Engineer: Which surface does this minibinder cover? The target is listed as a serine/threonine protein kinase, possibly just one domain of it.

Target: MKLSQHFSRQEFACRCGCSQDTVDAELISVLEALHSAFNHQRIIIASGNRCMAHNASTGGVRTSQHLNSKAADIRIDRINPAAVATKLEELYPNQYGIGRYKNWTHIDVRASKARWER

Starting binder: QNYNIRIFERLLRRVRDPRFREMVEAILDYVRRRRATSSPAERAELSQKIAAIMEAALDYAEGLPPEARRLLRAA

Here is the predicted structure of the unmutated complex.
């Protein structure tokens, strides 16, 4: 089921194999904006929705926005994760959670600004 | 390109790192969807997504026992 021009619901499904695949519409809007900003390079959803058991198994905190269908861990084809995070900070300097990881970028549409690096 | 699903399944049985396993599950999902569609445009898009997350998984596997990278490359 297509949720937007470039994203389908299944791409956000919990990777444990349960049926949880909900995704906040604001997150989809952010990802579409990011897609345009990187000249339509492919955005890969490595992790989206996480059920409670799966979140715990991946080391996620109890307050993880992945539990609320508001977060995605992403890669953009041929783009360094740090550059993805920098672009998100430029687009949304006072909004959202943006996490910098070695192998991916975390983006979530939480109500207040959060920034971190691992 | 034809990916060997059995190798990804072996990875899931042998490698316990939960973030790596999450990436391999994402690869499997894309591989299975690529097999299920006859649309050339969809197949091309899925091939690019598979390649991108394979690259991410290989990079992540540098911190794991060498078997993880060997099996990923064999897939």
């Amino acid at each position: 089921m297509k949720l937007s021009q470039h994203f389908s619901r299944q791409e956000f499904a919990c990777r444990c194999g349960c049926s949880q695949d909900t995704v906040d519409a604001e997150l989809i809007s952010v990802l579409e904006a990011l897609h345009s900003a990187f000249n339509h390079q492919r955005i890969i959803i490595a992790s989206g929705n996480r059920c409670m058991a799966h979140n715990a198994s991946t080391g996620g905190v109890r307050t993880s926005q992945h539990l609320n269908s508001k977060a995605a861990d992403i890669r953009i084809d041929r783009i360094n994760p740090a550059a993805v995070a920098t672009k998100l900070e430029e687009l949304y300097p006072n909004q959202y959670g943006i996490g910098r990881y070695k192998n991916w970028t975390h983006i979530d549409v939480r109500a207040s600004k959060a920034r971190w690096e691992r | 390109q034809n990916y060997n699903i059995r190798i990804f399944e072996r990875l899931l049985r042998r490698v316990r790192d939960p973030r790596f396993r999450e990436m391999v599950e994402a690869i499997l999902d894309y591989v299975r969807r690529r097999r299920a569609t006859s649309s050339p445009a969809e197949r091309a898009e899925l091939s690019q997504k598979i390649a991108a997350i394979m690259e991410a998984a290989l990079d992540y596997a540098e911190g794991l026992p060498p078997e993880a990278r060997r099996l990923l490359r064999a897939a």

Analyst: The binder's second and third helices lie across target strand residues I44, A46, S47, D73 and R75. Around these, the target offers Q10, E11, H54, S57 and T58 from helices, and R15, R42, R50, N103 and W104 from loops. Each effect comes from comparing modelled interfaces, so structures and outcomes alike are computed, not measured.

Engineer: Taking the starting binder as the running best, do the substitutions E25D and A56K together favour binding or disfavour it?

Analyst: They are predicted to disfavour it. Binder E25 only grazes target R15, while A56 rests against target R75. Lysine there could be repelled by the arginine, but the candidate has no reliable pose, and neither substitution can be singled out.

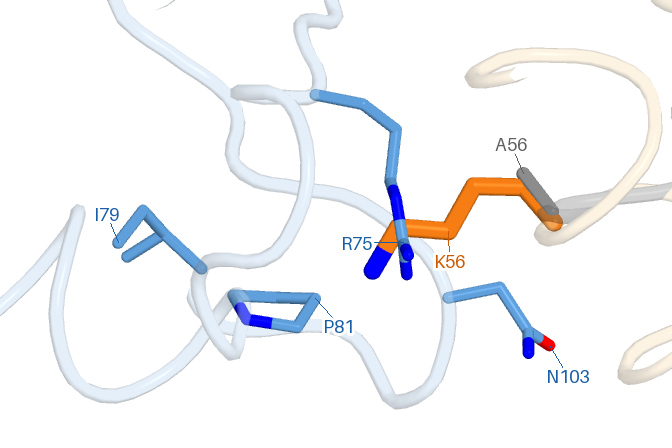
A56K laid onto the earlier pose near target R75, I79, P81 and N103, with the old side chain gray, the new one orange and target residues blue. Only one of the repeated predictions is pictured each time, with dashes for its possible hydrogen bonds; the text counts only contacts that most of the models share.

Engineer: Is the Y30F candidate expected to bind less well than the running best?

Analyst: Yes, weaker binding is predicted. Binder Y30 hydrogen-bonds to target E11. Phenylalanine keeps the ring but lacks the hydroxyl, and the binder's placement becomes uncertain, which suggests that bond matters.

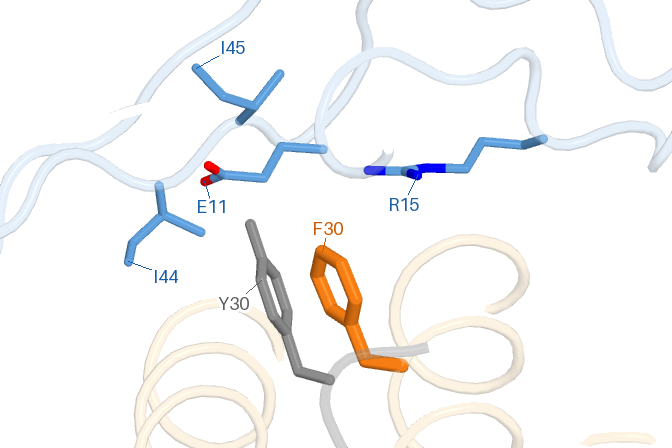
Y30F near target E11, R15, I44 and I45.

Engineer: With E22W and E45Q, is binding tightened or loosened?

Analyst: Loosened, by the look of the prediction. Binder E22 hydrogen-bonds to target S47 and H54 and forms a salt bridge with R50, a network tryptophan cannot reproduce. Binder E45 lies against target R42. Both charges go at once, and no dependable pose emerges to separate their effects.

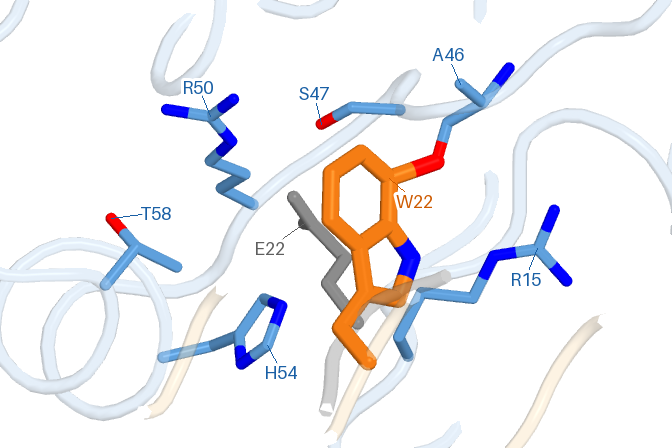
E22W near target R15, S47, R50 and H54.

Engineer: If E22Q and E55W were made, would binding suffer?

Analyst: Yes, it is expected to suffer. Glutamine keeps the shape of binder E22 but not the charge that pairs with target R50. Replacing binder E55 removes a like charge near target D77 while adding bulk. Either substitution could explain why the modelled complex is unconvincing.

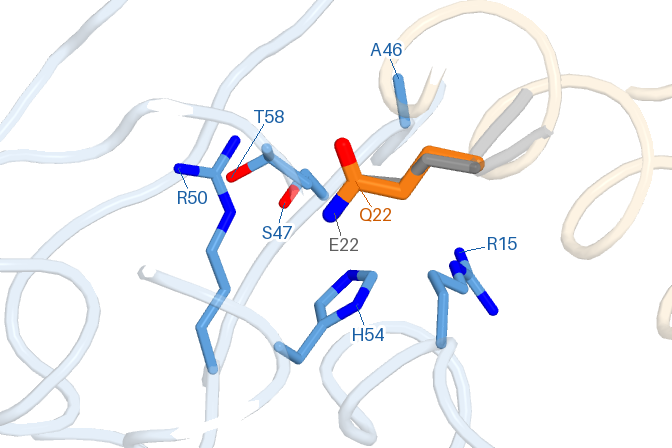
E22Q laid onto the earlier pose near target S47, R50 and H54.

Engineer: Classify the candidate with Y30L and I53V as affinity-enhancing, affinity-reducing or neutral.

Analyst: Affinity-reducing, as computed. Leucine cannot make the binder's hydrogen bond to target E11, and valine shortens binder I53, which touches target I44 and A46. The pose is unresolved, and since losing the hydroxyl alone already hurts, this says little about valine.

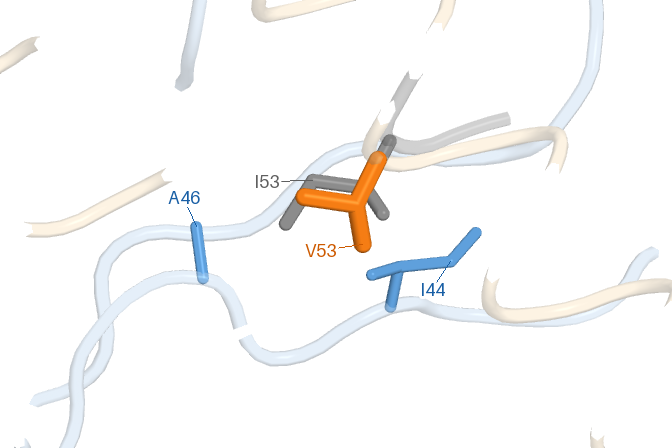
I53V near target I44 and A46.

Engineer: Does A26G improve binding, or is it a liability?

Analyst: It is a predicted liability. Binder A26 sets its methyl group against target R15. Glycine removes that group and tends to destabilise helices, either of which may be why no trustworthy pose results.

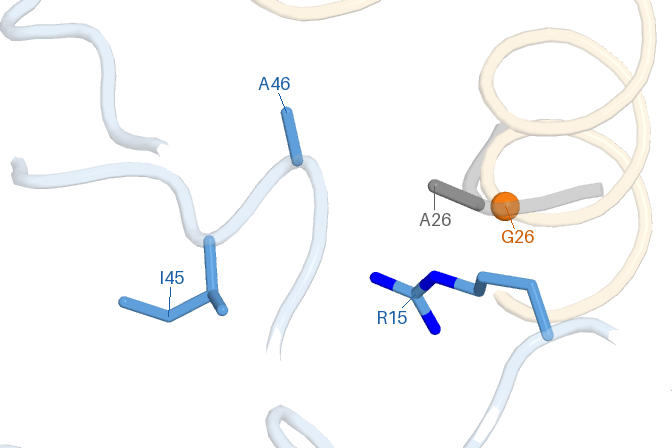
A26G near target R15, I45 and A46.

Engineer: Do Y30E and D59L favour binding or disfavour it?

Analyst: They disfavour it in the prediction. Glutamate replaces the binder's hydrogen-bond donor to target E11 with a like charge, a plausible cost. Binder D59 only skims target R75 and N103, and without a credible pose, leucine's share is unknown.

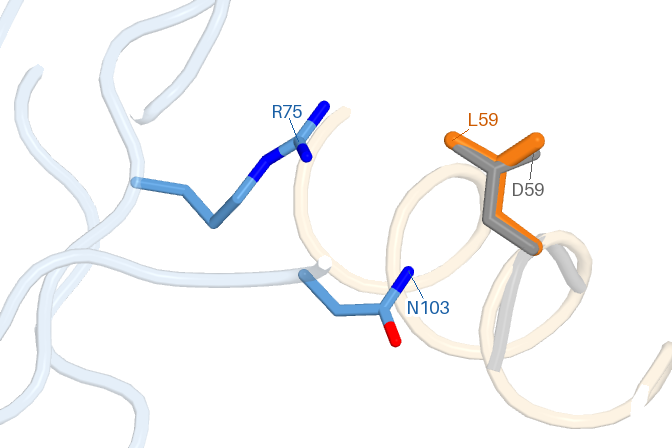
D59L laid onto the earlier pose near target R75 and N103.

Engineer: Is weaker binding predicted with R33E?

Analyst: Yes, weaker binding is expected. Binder R33 lies against target Q10 and hydrogen-bonds to it. Glutamate is shorter and oppositely charged, so it may not sustain that contact, though the complex is too uncertain to tell.

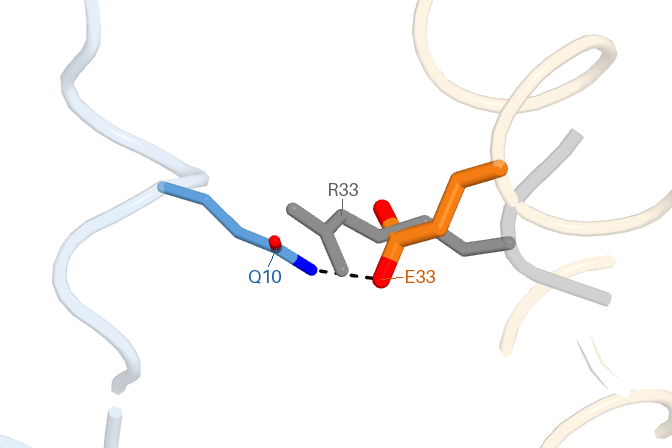
R33E beside target Q10.

Engineer: Does E22S tighten binding or loosen it?

Analyst: It loosens it, going by the model, and leaves the binder without a settled position. Serine lacks the reach and charge of binder E22 toward target S47, R50 and H54. As a lone substitution, it is more direct evidence that the glutamate matters.

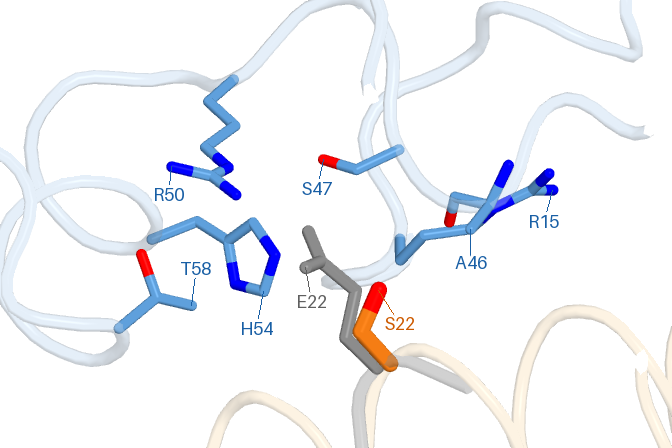
E22S laid onto the earlier pose near target S47, R50 and H54.

Engineer: Would binding suffer if A56M were made?

Analyst: No, predicted binding improves, and this becomes the running best. Where alanine touches only target R75, methionine also reaches target A46 and N103. A long, uncharged side chain seems to fill that space well, even though binder D29 loses its hydrogen bond to target Q10 and binder I53 loses contact with A46.

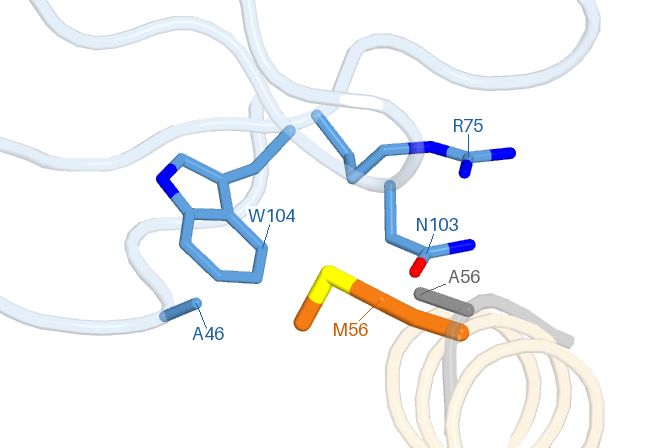
A56M near target A46, R75, N103 and W104.

Engineer: With M56 in place, how would you classify A26V?

Analyst: As affinity-reducing in the model. Binder A26 sits against target R15, and valine's branched side chain may not fit in this version of the interface. The pose is too doubtful to confirm that.

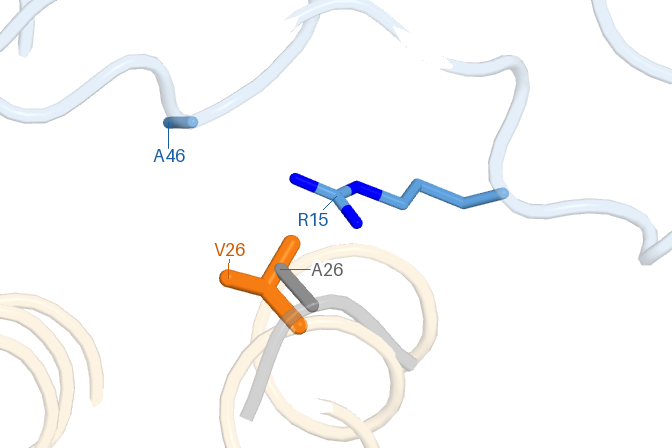
A26V near target R15 and A46.

Engineer: Is I53A an improvement or a liability?

Analyst: A large predicted improvement, so it joins A56M in the running best. Binder I53 presses on target I44, whereas alanine scarcely reaches it. Binder K49 gains a hydrogen bond to the backbone of target H6, and A52 gains contact with target D77, while binder A26 eases off target R15. Less bulk may let the helices seat better.

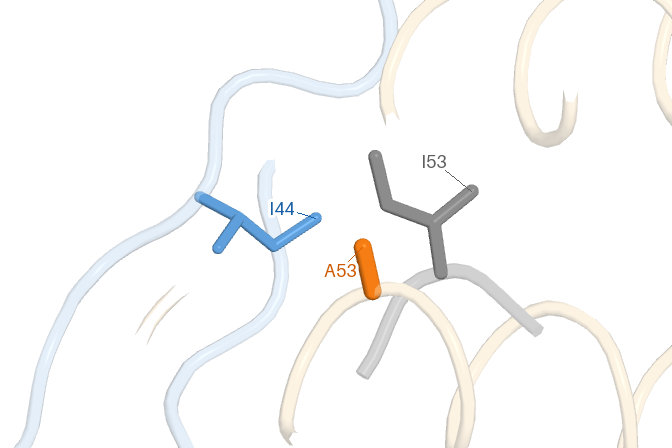
I53A beside target I44.

Engineer: Do E25V and A26V together favour binding or disfavour it?

Analyst: They favour it, as modelled, and both enter the running best. Binder V25 lies against target R15, as the glutamate did. Binder A26 by now only brushes the target, while V26 fits against target R15 and A46. Since A26V alone hurt earlier, its value seems to depend on context, perhaps I53A, E25V or both.

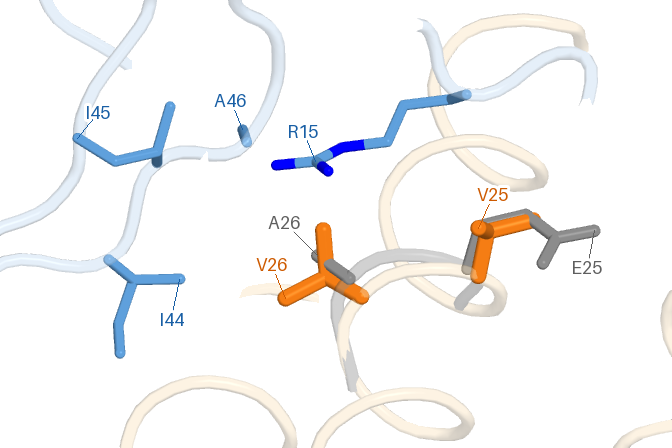
E25V and A26V near target R15, I44, I45 and A46.

Engineer: Would the Y60Q candidate be expected to bind less well than the running best?

Analyst: Yes, its predicted binding is weaker. Binder Y60 covers target N103 and W104, but glutamine keeps only N103. Binder M23 also leaves W104, and Y30 loses its bond to target E11. The aromatic ring probably helps hold this end of the interface.

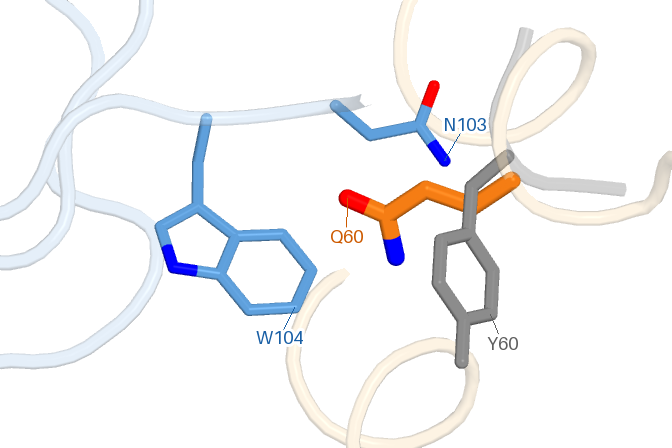
Y60Q near target N103 and W104.

Engineer: With R19Q and Y60R, is binding tightened or loosened?

Analyst: Greatly loosened, by the look of the prediction. Binder Q19 still touches target W104 and hydrogen-bonds to the backbone of T58, but lacks arginine's salt bridge with target D73. Binder R60 leaves W104 and hardly meets N103. Both losses could contribute.

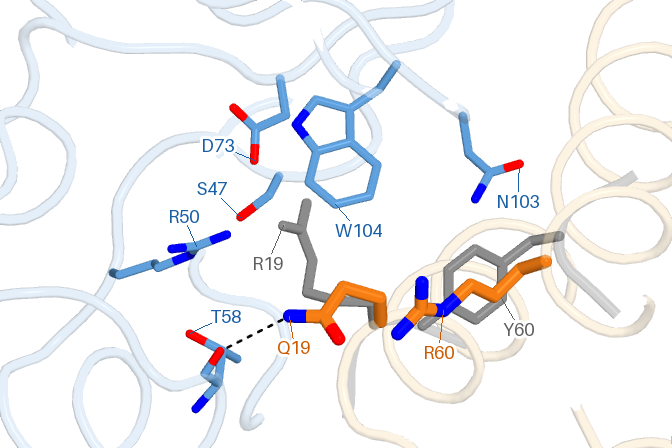
R19Q and Y60R near target T58, D73, N103 and W104.

Engineer: If Y30R were made, would binding suffer?

Analyst: Yes, severely, according to the model, which finds no firm pose. Binder Y30 now both hydrogen-bonds to target E11 and leans on I44. Arginine could in principle pair with E11, so the site seems to want tyrosine's combination of ring and hydroxyl.

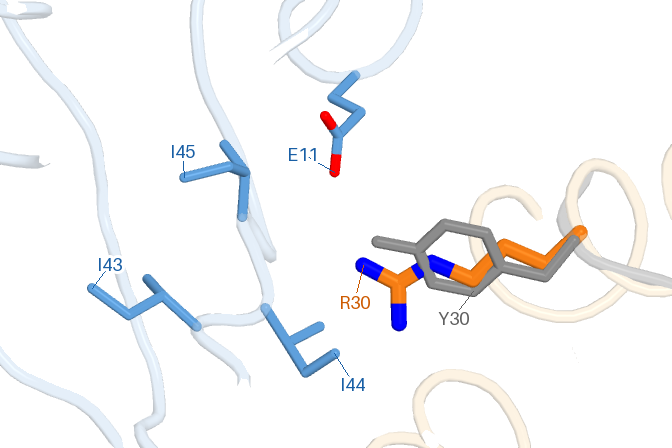
Y30R laid onto the earlier pose near target E11, I43, I44 and I45.

Engineer: Is the candidate with M23Y and Y60W affinity-enhancing, affinity-reducing or neutral?

Analyst: Affinity-reducing, as predicted. Binder M23 touches target W104, whereas Y23 lies on target I44 and A46. Binder W60 keeps the contacts with target N103 and W104, but binder P18 and D29 lose target S57 and Q10, respectively. The combined bulk may shift the binder.

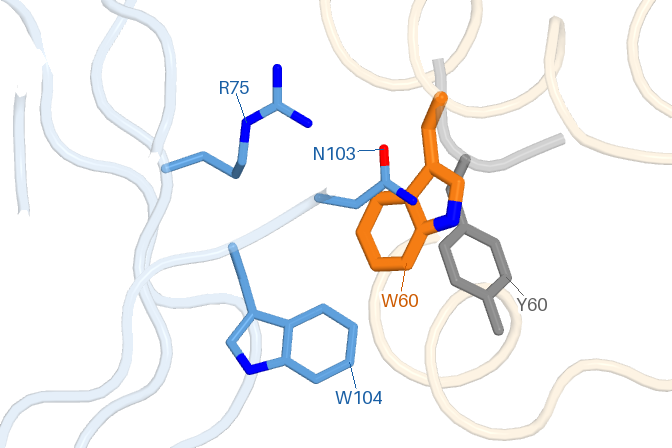
Y60W near target R75, N103 and W104.

Engineer: Do P18Q and A53L improve binding, or are they a liability?

Analyst: They are a large predicted liability. Binder Q18 touches target S57 and T58, as proline does. Binder L53 puts bulk back against target I44, while V26 loses target A46 and Y30 loses its bond to target E11. That fits a preference for a small residue at binder position 53, though P18Q may contribute.

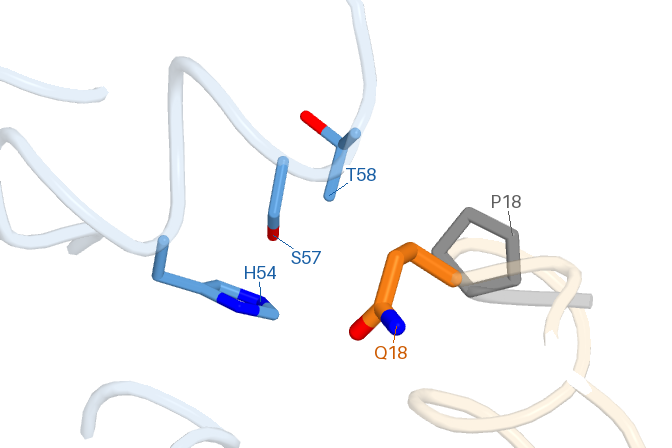
P18Q near target H54, S57 and T58.

Engineer: Do V26S and Q48M favour binding or disfavour it?

Analyst: They strongly disfavour it in the prediction. Binder S26 trades valine's packing against target R15 and A46 for a hydrogen bond to R15. Binder M48 still touches target R42 but loses glutamine's hydrogen bond to it. Each gives up something, and their shares cannot be separated.

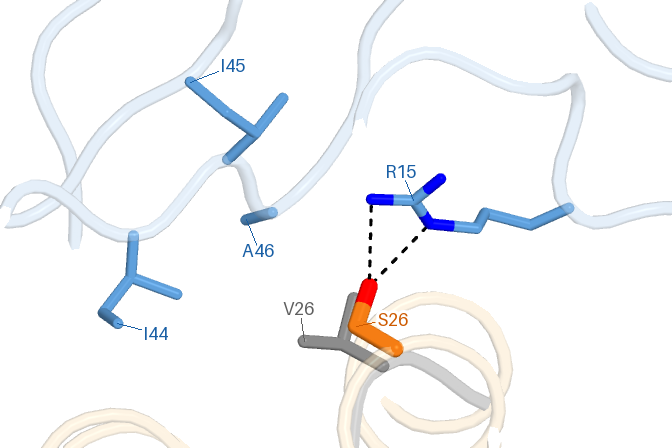
V26S near target R15, I44, I45 and A46.

Engineer: Which design is best overall?

Analyst: The one carrying A56M, I53A, E25V and A26V. Its predicted binding is far better than the start's, and its interface is modelled with confidence.

Final binder: QNYNIRIFERLLRRVRDPRFREMVVVILDYVRRRRATSSPAERAELSQKIAAAMEMALDYAEGLPPEARRLLRAA

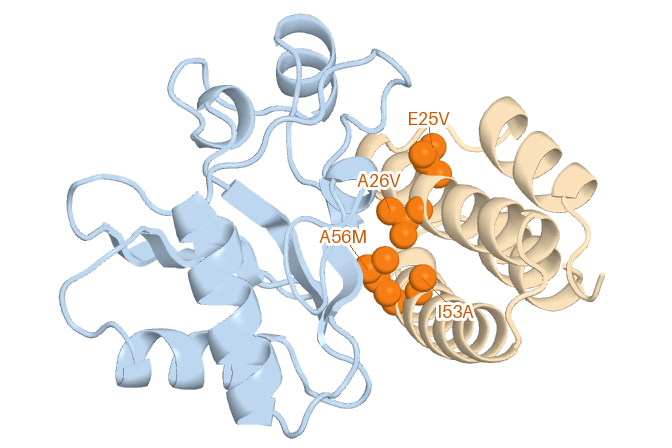
The final complex, with the target pale blue, the binder pale orange and side chains that differ from the start as orange spheres.

Engineer: What does this target want from a binder?

Analyst: On the second helix, the predictions favour glutamate at binder position 22 for target S47, R50 and H54, and tyrosine at 30 for target E11 and I44. They favour keeping binder R33, and probably R19, which pairs with target D73. Valines at 25 and 26 suit target R15 and A46, with support only as a pair and with alanine at 53.

On the third helix, they favour that small alanine facing target I44, methionine at 56 across target I44, A46 and R75, and tyrosine at 60 against target N103 and W104. Binder Q48 and K49 add polar links to target R42 and E11, though neither is tested alone.

They argue against replacing binder E22 or Y30, reversing the charge at 33, or putting glycine at 26. They also lean against bulk at 53, a non-aromatic residue at 60, and enlarging 23 and 60 together.